# Nanobody design against a Steinernema autophagy-related protein

A tryptophan on a helix near the start of the chain is the most distinctive residue of this site. The target is an autophagy-related protein from Steinernema, possibly a single domain of it, and the binder is a nanobody. All structures and binding effects described here were computed, and none was measured.

Target sequence: MQRVSVFQWEHSLKERLADAEHILTESSGERVPVVVERVSQSNLQPIIRKNHAIPVHWNFMTFIMFVRKWLRLKPEESLVCIVNETIPSMTTTMGEIYKSHKQEDKFVYFHYCEENVFG

Starting nanobody: QVQLQESGGGLVQAGGSLRLSCAASERDVVLYSFGWFRQAPGREREFLAQIGANGDDKYYAESVKDRTTISRDNAKNTVYLEMNNLNADDTGIYFCAAKRQSGDGDEEERYYWGQGTQVTVSS

Here is the predicted structure of the unmutated complex.
Amino acid sequence: MQRVSVFQWEHSLKERLADAEHILTESSGERVPVVVERVSQSNLQPIIRKNHAIPVHWNFMTFIMFVRKWLRLKPEESLVCIVNETIPSMTTTMGEIYKSHKQEDKFVYFHYCEENVFG
Amino acid sequence: QVQLQESGGGLVQAGGSLRLSCAASERDVVLYSFGWFRQAPGREREFLAQIGANGDDKYYAESVKDRTTISRDNAKNTVYLEMNNLNADDTGIYFCAAKRQSGDGDEEERYYWGQGTQVTVSS
Repeated sequence: MQRVSVFQWEHSLKERLADAEHILTESSGERVPVVVERVSQSNLQPIIRKNHAIPVHWNFMTFIMFVRKWLRLKPEESLVCIVNETIPSMTTTMGEIYKSHKQEDKFVYFHYCEENVFG
Repeated sequence: QVQLQESGGGLVQAGGSLRLSCAASERDVVLYSFGWFRQAPGREREFLAQIGANGDDKYYAESVKDRTTISRDNAKNTVYLEMNNLNADDTGIYFCAAKRQSGDGDEEERYYWGQGTQVTVSS
């Protein structure tokens, strides 16, 4: 992972692990711990609370639509969500993404931006 | 415990430059990575630049990369941020932060934040 996370600077590893394990335990594994942060070049609105519990069976398309609702995006406005500098298939589940990309703190990290910012 | 104090803020003209300093009180500051951040009212805290413990591992946010320099002087326990070609969007409170890299995996990560210094860019 090349992107710097403000969430990781604001919370210790111990705190992040405790938060992630709480999500996993409270949901009996039905939700995965996710951090969502804005790419620095993006002009999209910030999402103030970065950590979230996302249903494991959602596909990536559903997750994208959820983030669009947070940002109050109009249908014509673009959104890209990046994990580990890649974009998952729209049909990949959040559980599959989590298994492949979770970090040592048991969070998976997404960064969001407009399509023209990503390239 | 590390105490961080930022200085060098204030009123700056658009097109001008700023040079911020972050003085650290900890005796083993060479073990810490440092970061600079800023926050405008109603905005999220934004990462600007990071410098590793050895001074060689520098990272910059893409939005400011072309006009920003981070550096450190371990003899003075001080980290610097220089930013050129300022505009109104650069107005905000600028924070220095420090974190100690984990040693043998048993040490708890330690994170410290300064109180911030106000930078105001006038047109």

Numbering is sequential along each chain and follows no antibody scheme. The tryptophan, target W9, began among binder residues F37, Q50, A97, K99, Y111 and W113. Elsewhere, binder E44 formed a salt bridge with target R38. Every mutation below was made in the nanobody, starting from the running best.

## 1. V29→F and S102→P

Neither V29 in CDR1 nor S102 in CDR3 had a lasting contact with the target. The predicted effect of the paired mutations on binding was favorable, and both were carried forward.

The new residues also stayed off the target. Binder E109 gained a hydrogen bond to the backbone of target K14, while binder Y111 lost its contact with target W9. Proline may have stiffened CDR3, but neither mutation can be credited separately.

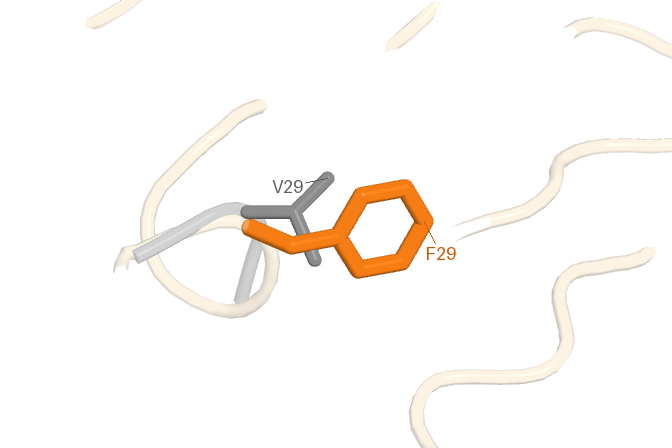
V29→F, with no target residue near enough to draw; close-ups show old side chains in gray, new ones in orange and target residues in blue. Only one of the repeated predictions is pictured each time, with dashes for its possible hydrogen bonds; the discussion ignores those that don't recur across predictions.

## 2. Y59→F

Y59 in CDR2 rested against target M1 and V4. When Y59→F was introduced, predicted binding held steady, and the running best was unchanged.

Phenylalanine only grazed target Q2 and V4, and binder S63 gained a hydrogen bond to target S40. The tyrosine hydroxyl appeared dispensable.

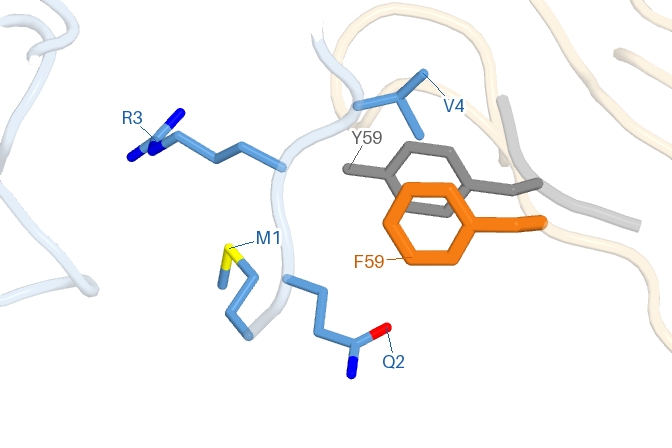
Y59→F beside target M1, Q2, R3 and V4.

## 3. E109→D

E109 in CDR3 lay against target S12 and L13 and hydrogen-bonded to the backbone of L13 and K14. The E109→D variant was predicted to bind about as well and was not adopted.

Aspartate kept all these contacts. A carboxylate can accept hydrogen bonds from backbone amides, and the shorter side chain apparently still reached them.

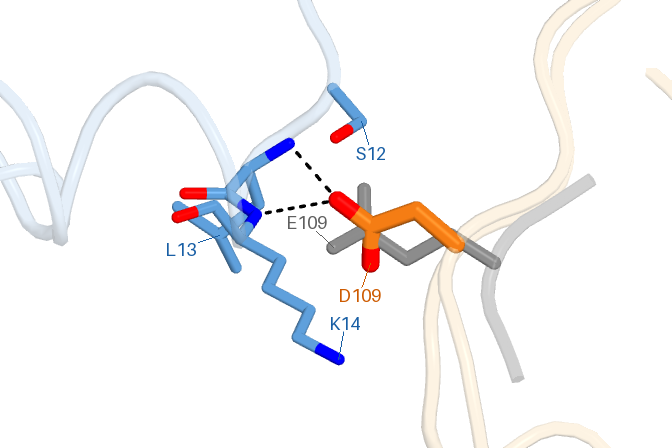
E109→D beside target S12, L13 and K14.

## 4. Y59→I and Y111→F

Y59 touched target M1 and V4, while Y111 in CDR3 touched target S12. With both mutations, computed affinity stayed level, and neither was kept.

I59 retained V4, and F111 met target W9, H11 and S12. Binder E109 lost its bond to the target K14 backbone. A wider hydrophobic contact thus brought no net gain in this pairing.

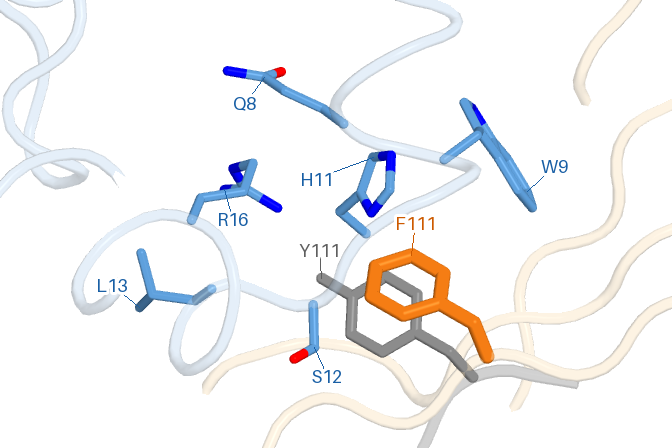
Y111→F among target Q8, W9, H11, S12, L13 and R16.

## 5. Y59→H and Y111→G

The same tyrosines, one against target M1 and V4 and the other against S12, became histidine and glycine. The predicted effect on binding was neutral, so the running best stood.

H59 only brushed target V4, and G111 only brushed W9. Binder R110 reached target S12 and formed a salt bridge with E15, while binder E109 lost its bond to the target K14 backbone. Neither tyrosine seemed essential, although R110 may have compensated.

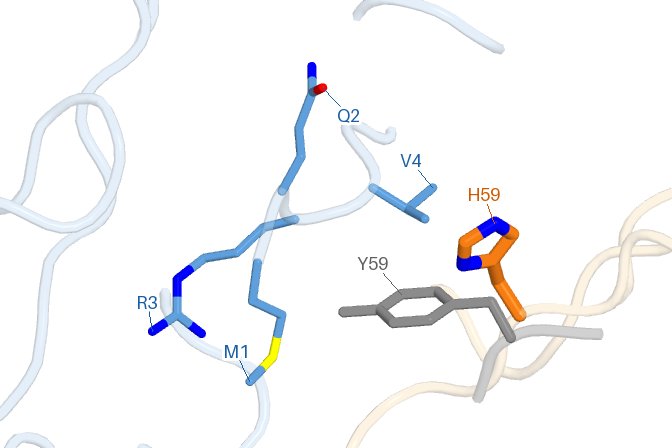
Y59→H beside target M1, Q2, R3 and V4.

## 6. G35→W

G35 in CDR1 made marginal contact with target W9. When G35→W was introduced, predicted binding declined sharply, and the mutation was discarded.

No reliable bound arrangement emerged. Glycine probably left room for the target's tryptophan, and a large ring would have competed for that space.

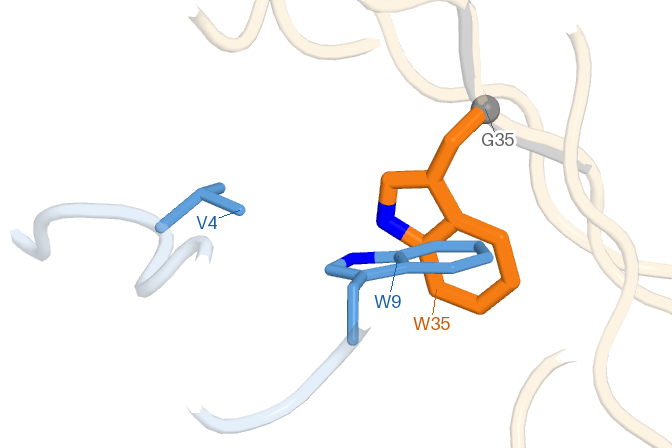
G35→W laid onto the earlier design's pose, with target V4 and W9.

## 7. F34→V and K99→W

F34 in CDR1 skimmed target W9, and K99 in CDR3 lay against it. The double variant was predicted to bind far worse and was dropped.

Its position on the target was too uncertain to assign contacts. Tryptophan may have crowded W9 where a flexible lysine had fitted, but this design alone could not separate the mutations.

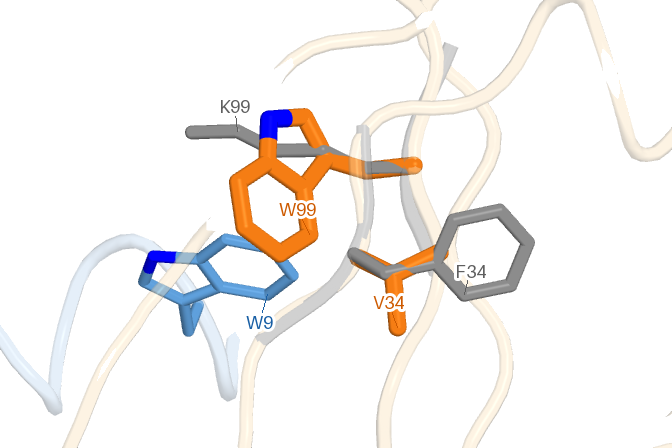
K99→W and F34→V laid onto the earlier design's pose, with target W9.

## 8. Q50→R

Q50 in CDR2 both pressed against target W9 and hydrogen-bonded to it. With Q50→R, computed affinity fell steeply, and glutamine stayed.

The complex could not be modelled with confidence. Glutamine can accept a hydrogen bond from the tryptophan ring's NH, whereas arginine is longer, charged and a donor. Any of those differences could have disturbed the fit.

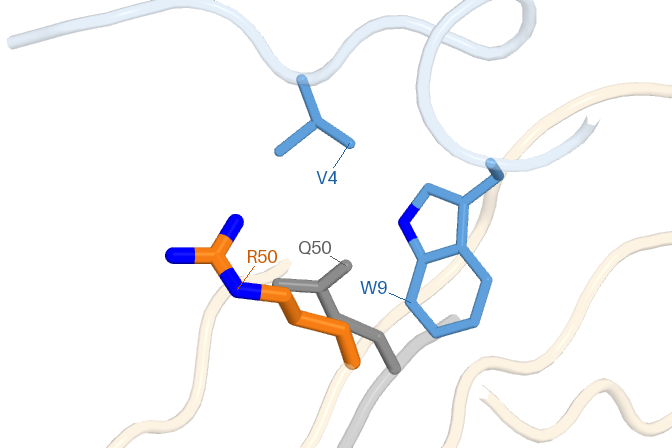
Q50→R beside target V4 and W9.

## 9. E109→I

E109 touched target S12 and L13 and bonded to the backbone of L13 and K14. The predicted effect of E109→I on binding was strongly unfavorable, and it was not retained.

No dependable pose was found. Isoleucine's side chain cannot form hydrogen bonds, so the contrast with aspartate suggested that the carboxylate mattered more than side-chain length.

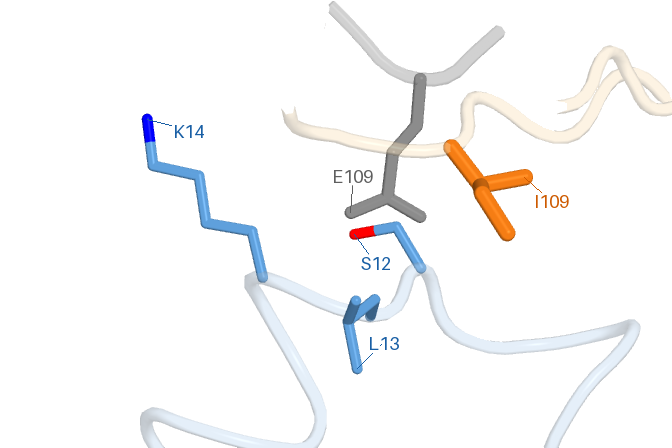
E109→I laid onto the earlier design's pose, with target S12, L13 and K14.

## 10. F34→V

F34 had only glancing contact with target W9. When F34→V was introduced alone, predicted binding improved, and this became the running best.

Valine's contact was equally faint, so the contacts did not explain the gain. The result did point to K99→W as the likely cause of the loss in design 7.

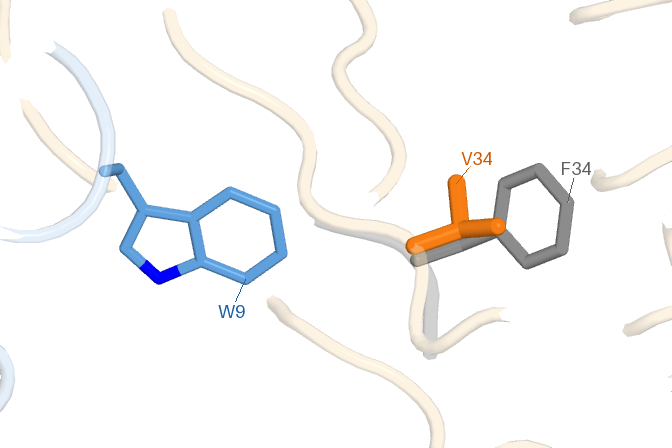
F34→V beside target W9.

## 11. S33→F and E109→I

S33 in CDR1 grazed target W9. E109 touched target S12 and L13, now hydrogen-bonding to S12 as well as the L13 and K14 backbone. The double variant was predicted to bind much worse and was set aside.

F33 still only grazed W9, and I109 had no stable target contact, though binder Y111 regained W9. Losing the carboxylate was the likely cause, as in design 9, but S33→F may have contributed.

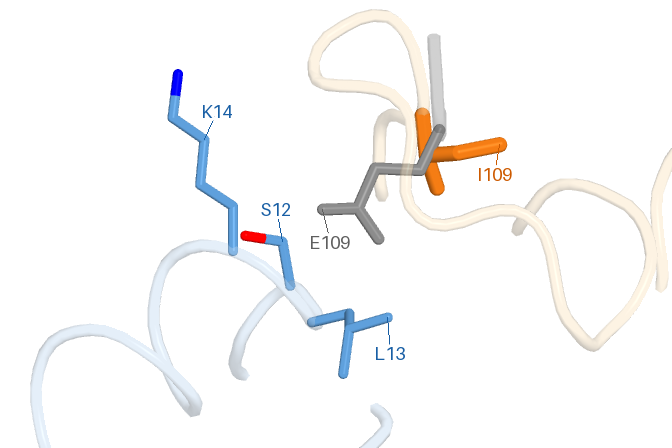
E109→I beside target S12, L13 and K14.

## 12. S33→T

S33 sat at the edge of contact with target W9. With S33→T, computed affinity held steady, and serine remained.

Threonine made fuller contact with W9, while binder E109 lost its bond to the target K14 backbone. An extra methyl group apparently fitted here without net benefit.

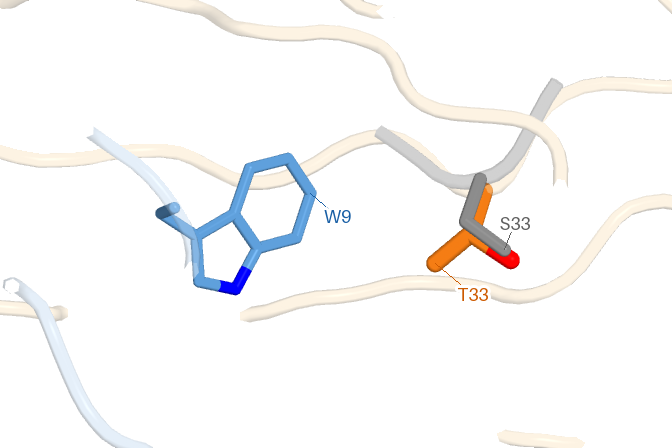
S33→T beside target W9.

## 13. S33→V and A97→V

S33 lightly touched target W9, and A97 in CDR3 sat against it. The pair's predicted effect on binding was severely unfavorable, and neither mutation was kept.

The model gave no trustworthy placement. Threonine, about valine's size, had been tolerated at position 33, so crowding at 97 was plausible. Loss of the hydroxyl at 33 could not be excluded.

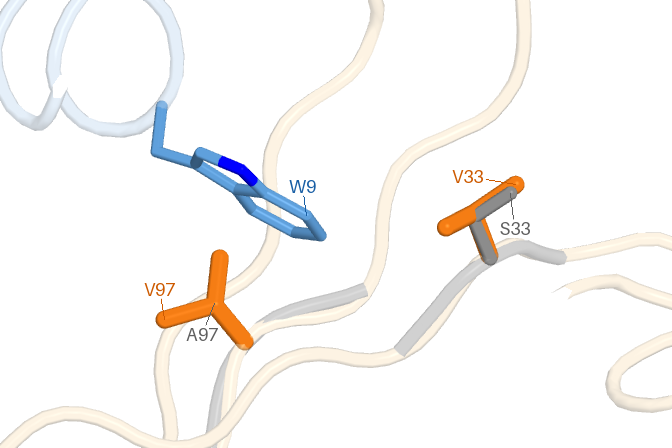
S33→V and A97→V laid onto the earlier design's pose, with target W9.

## 14. N54→S and Y111→N

N54 in CDR2 had no persistent target contact, and Y111 rested on target S12. When both mutations were introduced, predicted binding improved, giving a new running best.

S54 stayed clear of the target. N111 kept S12 and hydrogen-bonded to the backbone of target Q8 and W9. Binder E109 gained a salt bridge with target K14 and a bond from its own backbone to S12, giving up its packing against S12 and its bond to the L13 backbone. Binder S63 lost contact with target S40.

Asparagine's small amide plausibly suited the exposed helix backbone, although its contribution was not separated from that of N54→S.

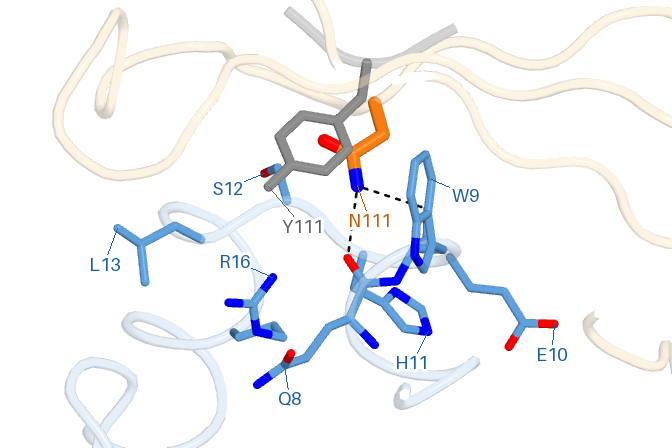
Y111→N among target Q8, W9, E10, H11, S12, L13 and R16.

## 15. Q50→L and D104→G

Q50 contacted and hydrogen-bonded to target W9, while D104 in CDR3 made no regular target contact. This variant was predicted to bind far worse and was discarded.

The pose shifted, with L50 against target V4, V6 and W9 and G104 still off the target. Binder E109 lost its bond to target S12 and its contact and salt bridge with K14. The added hydrophobic contact apparently could not replace the polar interactions.

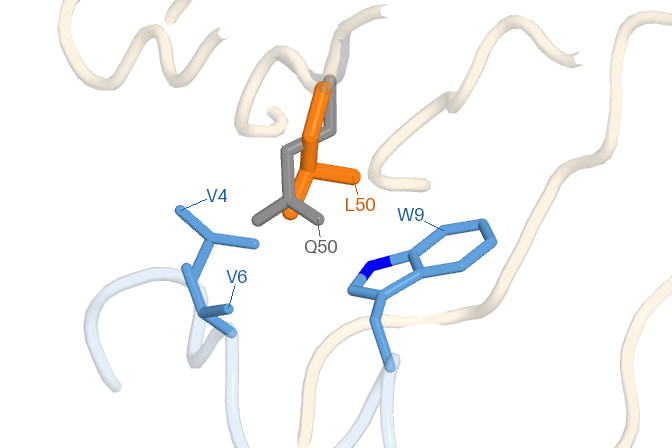
Q50→L with target V4, V6 and W9, the old binder laid onto the new pose.

## 16. Q50→L

Q50, the hydrogen-bond partner of target W9, was next replaced alone. With Q50→L, computed affinity fell, and the running best stood.

Leucine touched W9 but could not hydrogen-bond to it, the likely cost. Binder E109 again lost its S12 and K14 interactions. New contacts from binder F37, R45 and S63 to target V6, E10 and S40, respectively, did not compensate. The milder decline suggested that D104→G had added to the loss in design 15.

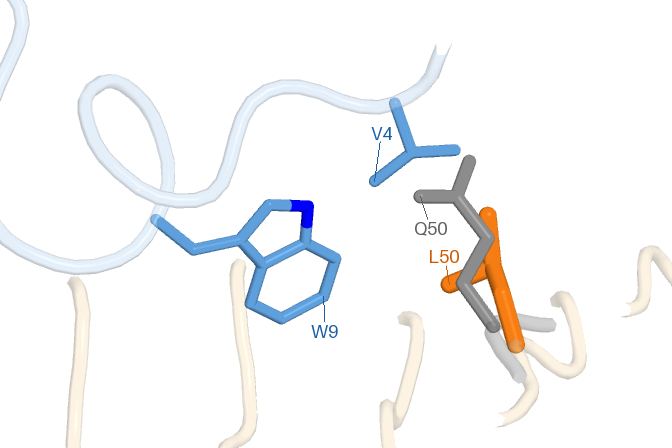
Q50→L beside target V4 and W9.

## 17. G35→A

G35 only just reached target W9. The predicted effect of G35→A on binding was unfavorable, and glycine was retained.

Alanine pressed against W9, and binder E109 lost its bond to target S12 and its interactions with K14. Together with G35→W, this suggested that even a methyl group took up space the target needed.

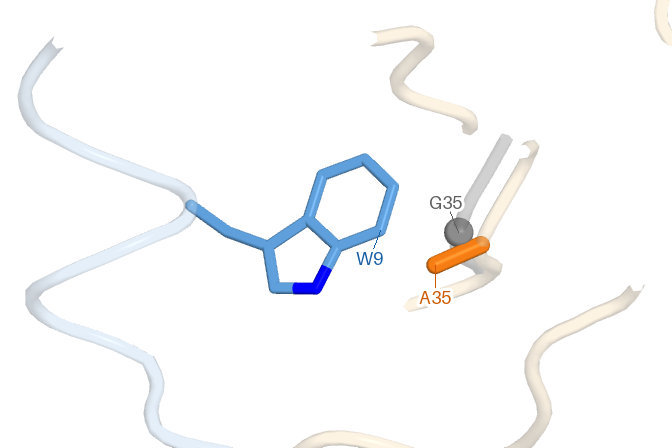
G35→A beside target W9.

## 18. Q50→L and G105→D

Q50 held target W9 by contact and a hydrogen bond, whereas G105 in CDR3 had no sustained target contact. When both were mutated, predicted binding declined sharply, and neither change was kept.

The nanobody took a different pose, with L50 against target V4, V6 and W9 and D105 off the target. The loss exceeded that of Q50→L alone, perhaps because replacing glycine altered the loop's shape.

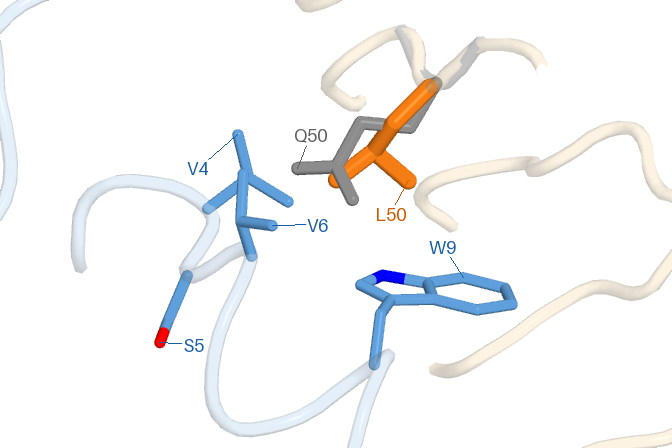
Q50→L with target V4, S5, V6 and W9, the old binder laid onto the new pose.

## What this target wants from a binder

Design 14 was the best overall, carrying V29→F, F34→V, N54→S, S102→P and Y111→N. It was predicted to bind far better than the start, with moderate confidence in the modelled interface.

Final nanobody: QVQLQESGGGLVQAGGSLRLSCAASERDFVLYSVGWFRQAPGREREFLAQIGASGDDKYYAESVKDRTTISRDNAKNTVYLEMNNLNADDTGIYFCAAKRQPGDGDEEERNYWGQGTQVTVSS

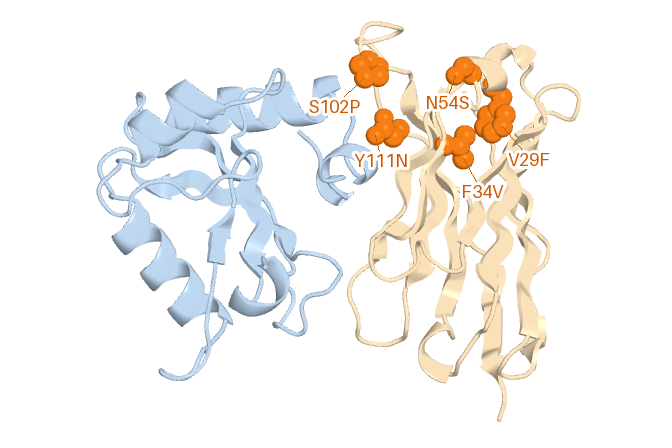
The final complex, with the target in pale blue, the binder in pale orange and side chains that differ from the start as orange spheres.

The predictions favored a close but uncrowded fit around target W9, lined by binder F37, A97, K99 and W113. They preferred glycine at 35 to leave room and glutamine at 50 to supply a hydrogen bond. Valine was favored over phenylalanine at 34, for reasons the contacts did not reveal.

Along target S12 to K14, they favored an acidic side chain at binder 109. Asparagine at 111, bonded to the backbone of target Q8 and W9, belonged to the best design, though that position tolerated other residues, as did 59 beside target V4. Binder F47, E44 and E62 met target V4, R38 and Q41, respectively, but were never varied.

The predictions argued against enlarging G35, replacing Q50 with leucine or arginine, and putting isoleucine at 109. Tryptophan at 99 and, less certainly, valine at 97 also looked harmful. Extra hydrophobic contact with W9 was no guarantee of better predicted binding, and preserving its space and the nearby polar bonds was the better guide.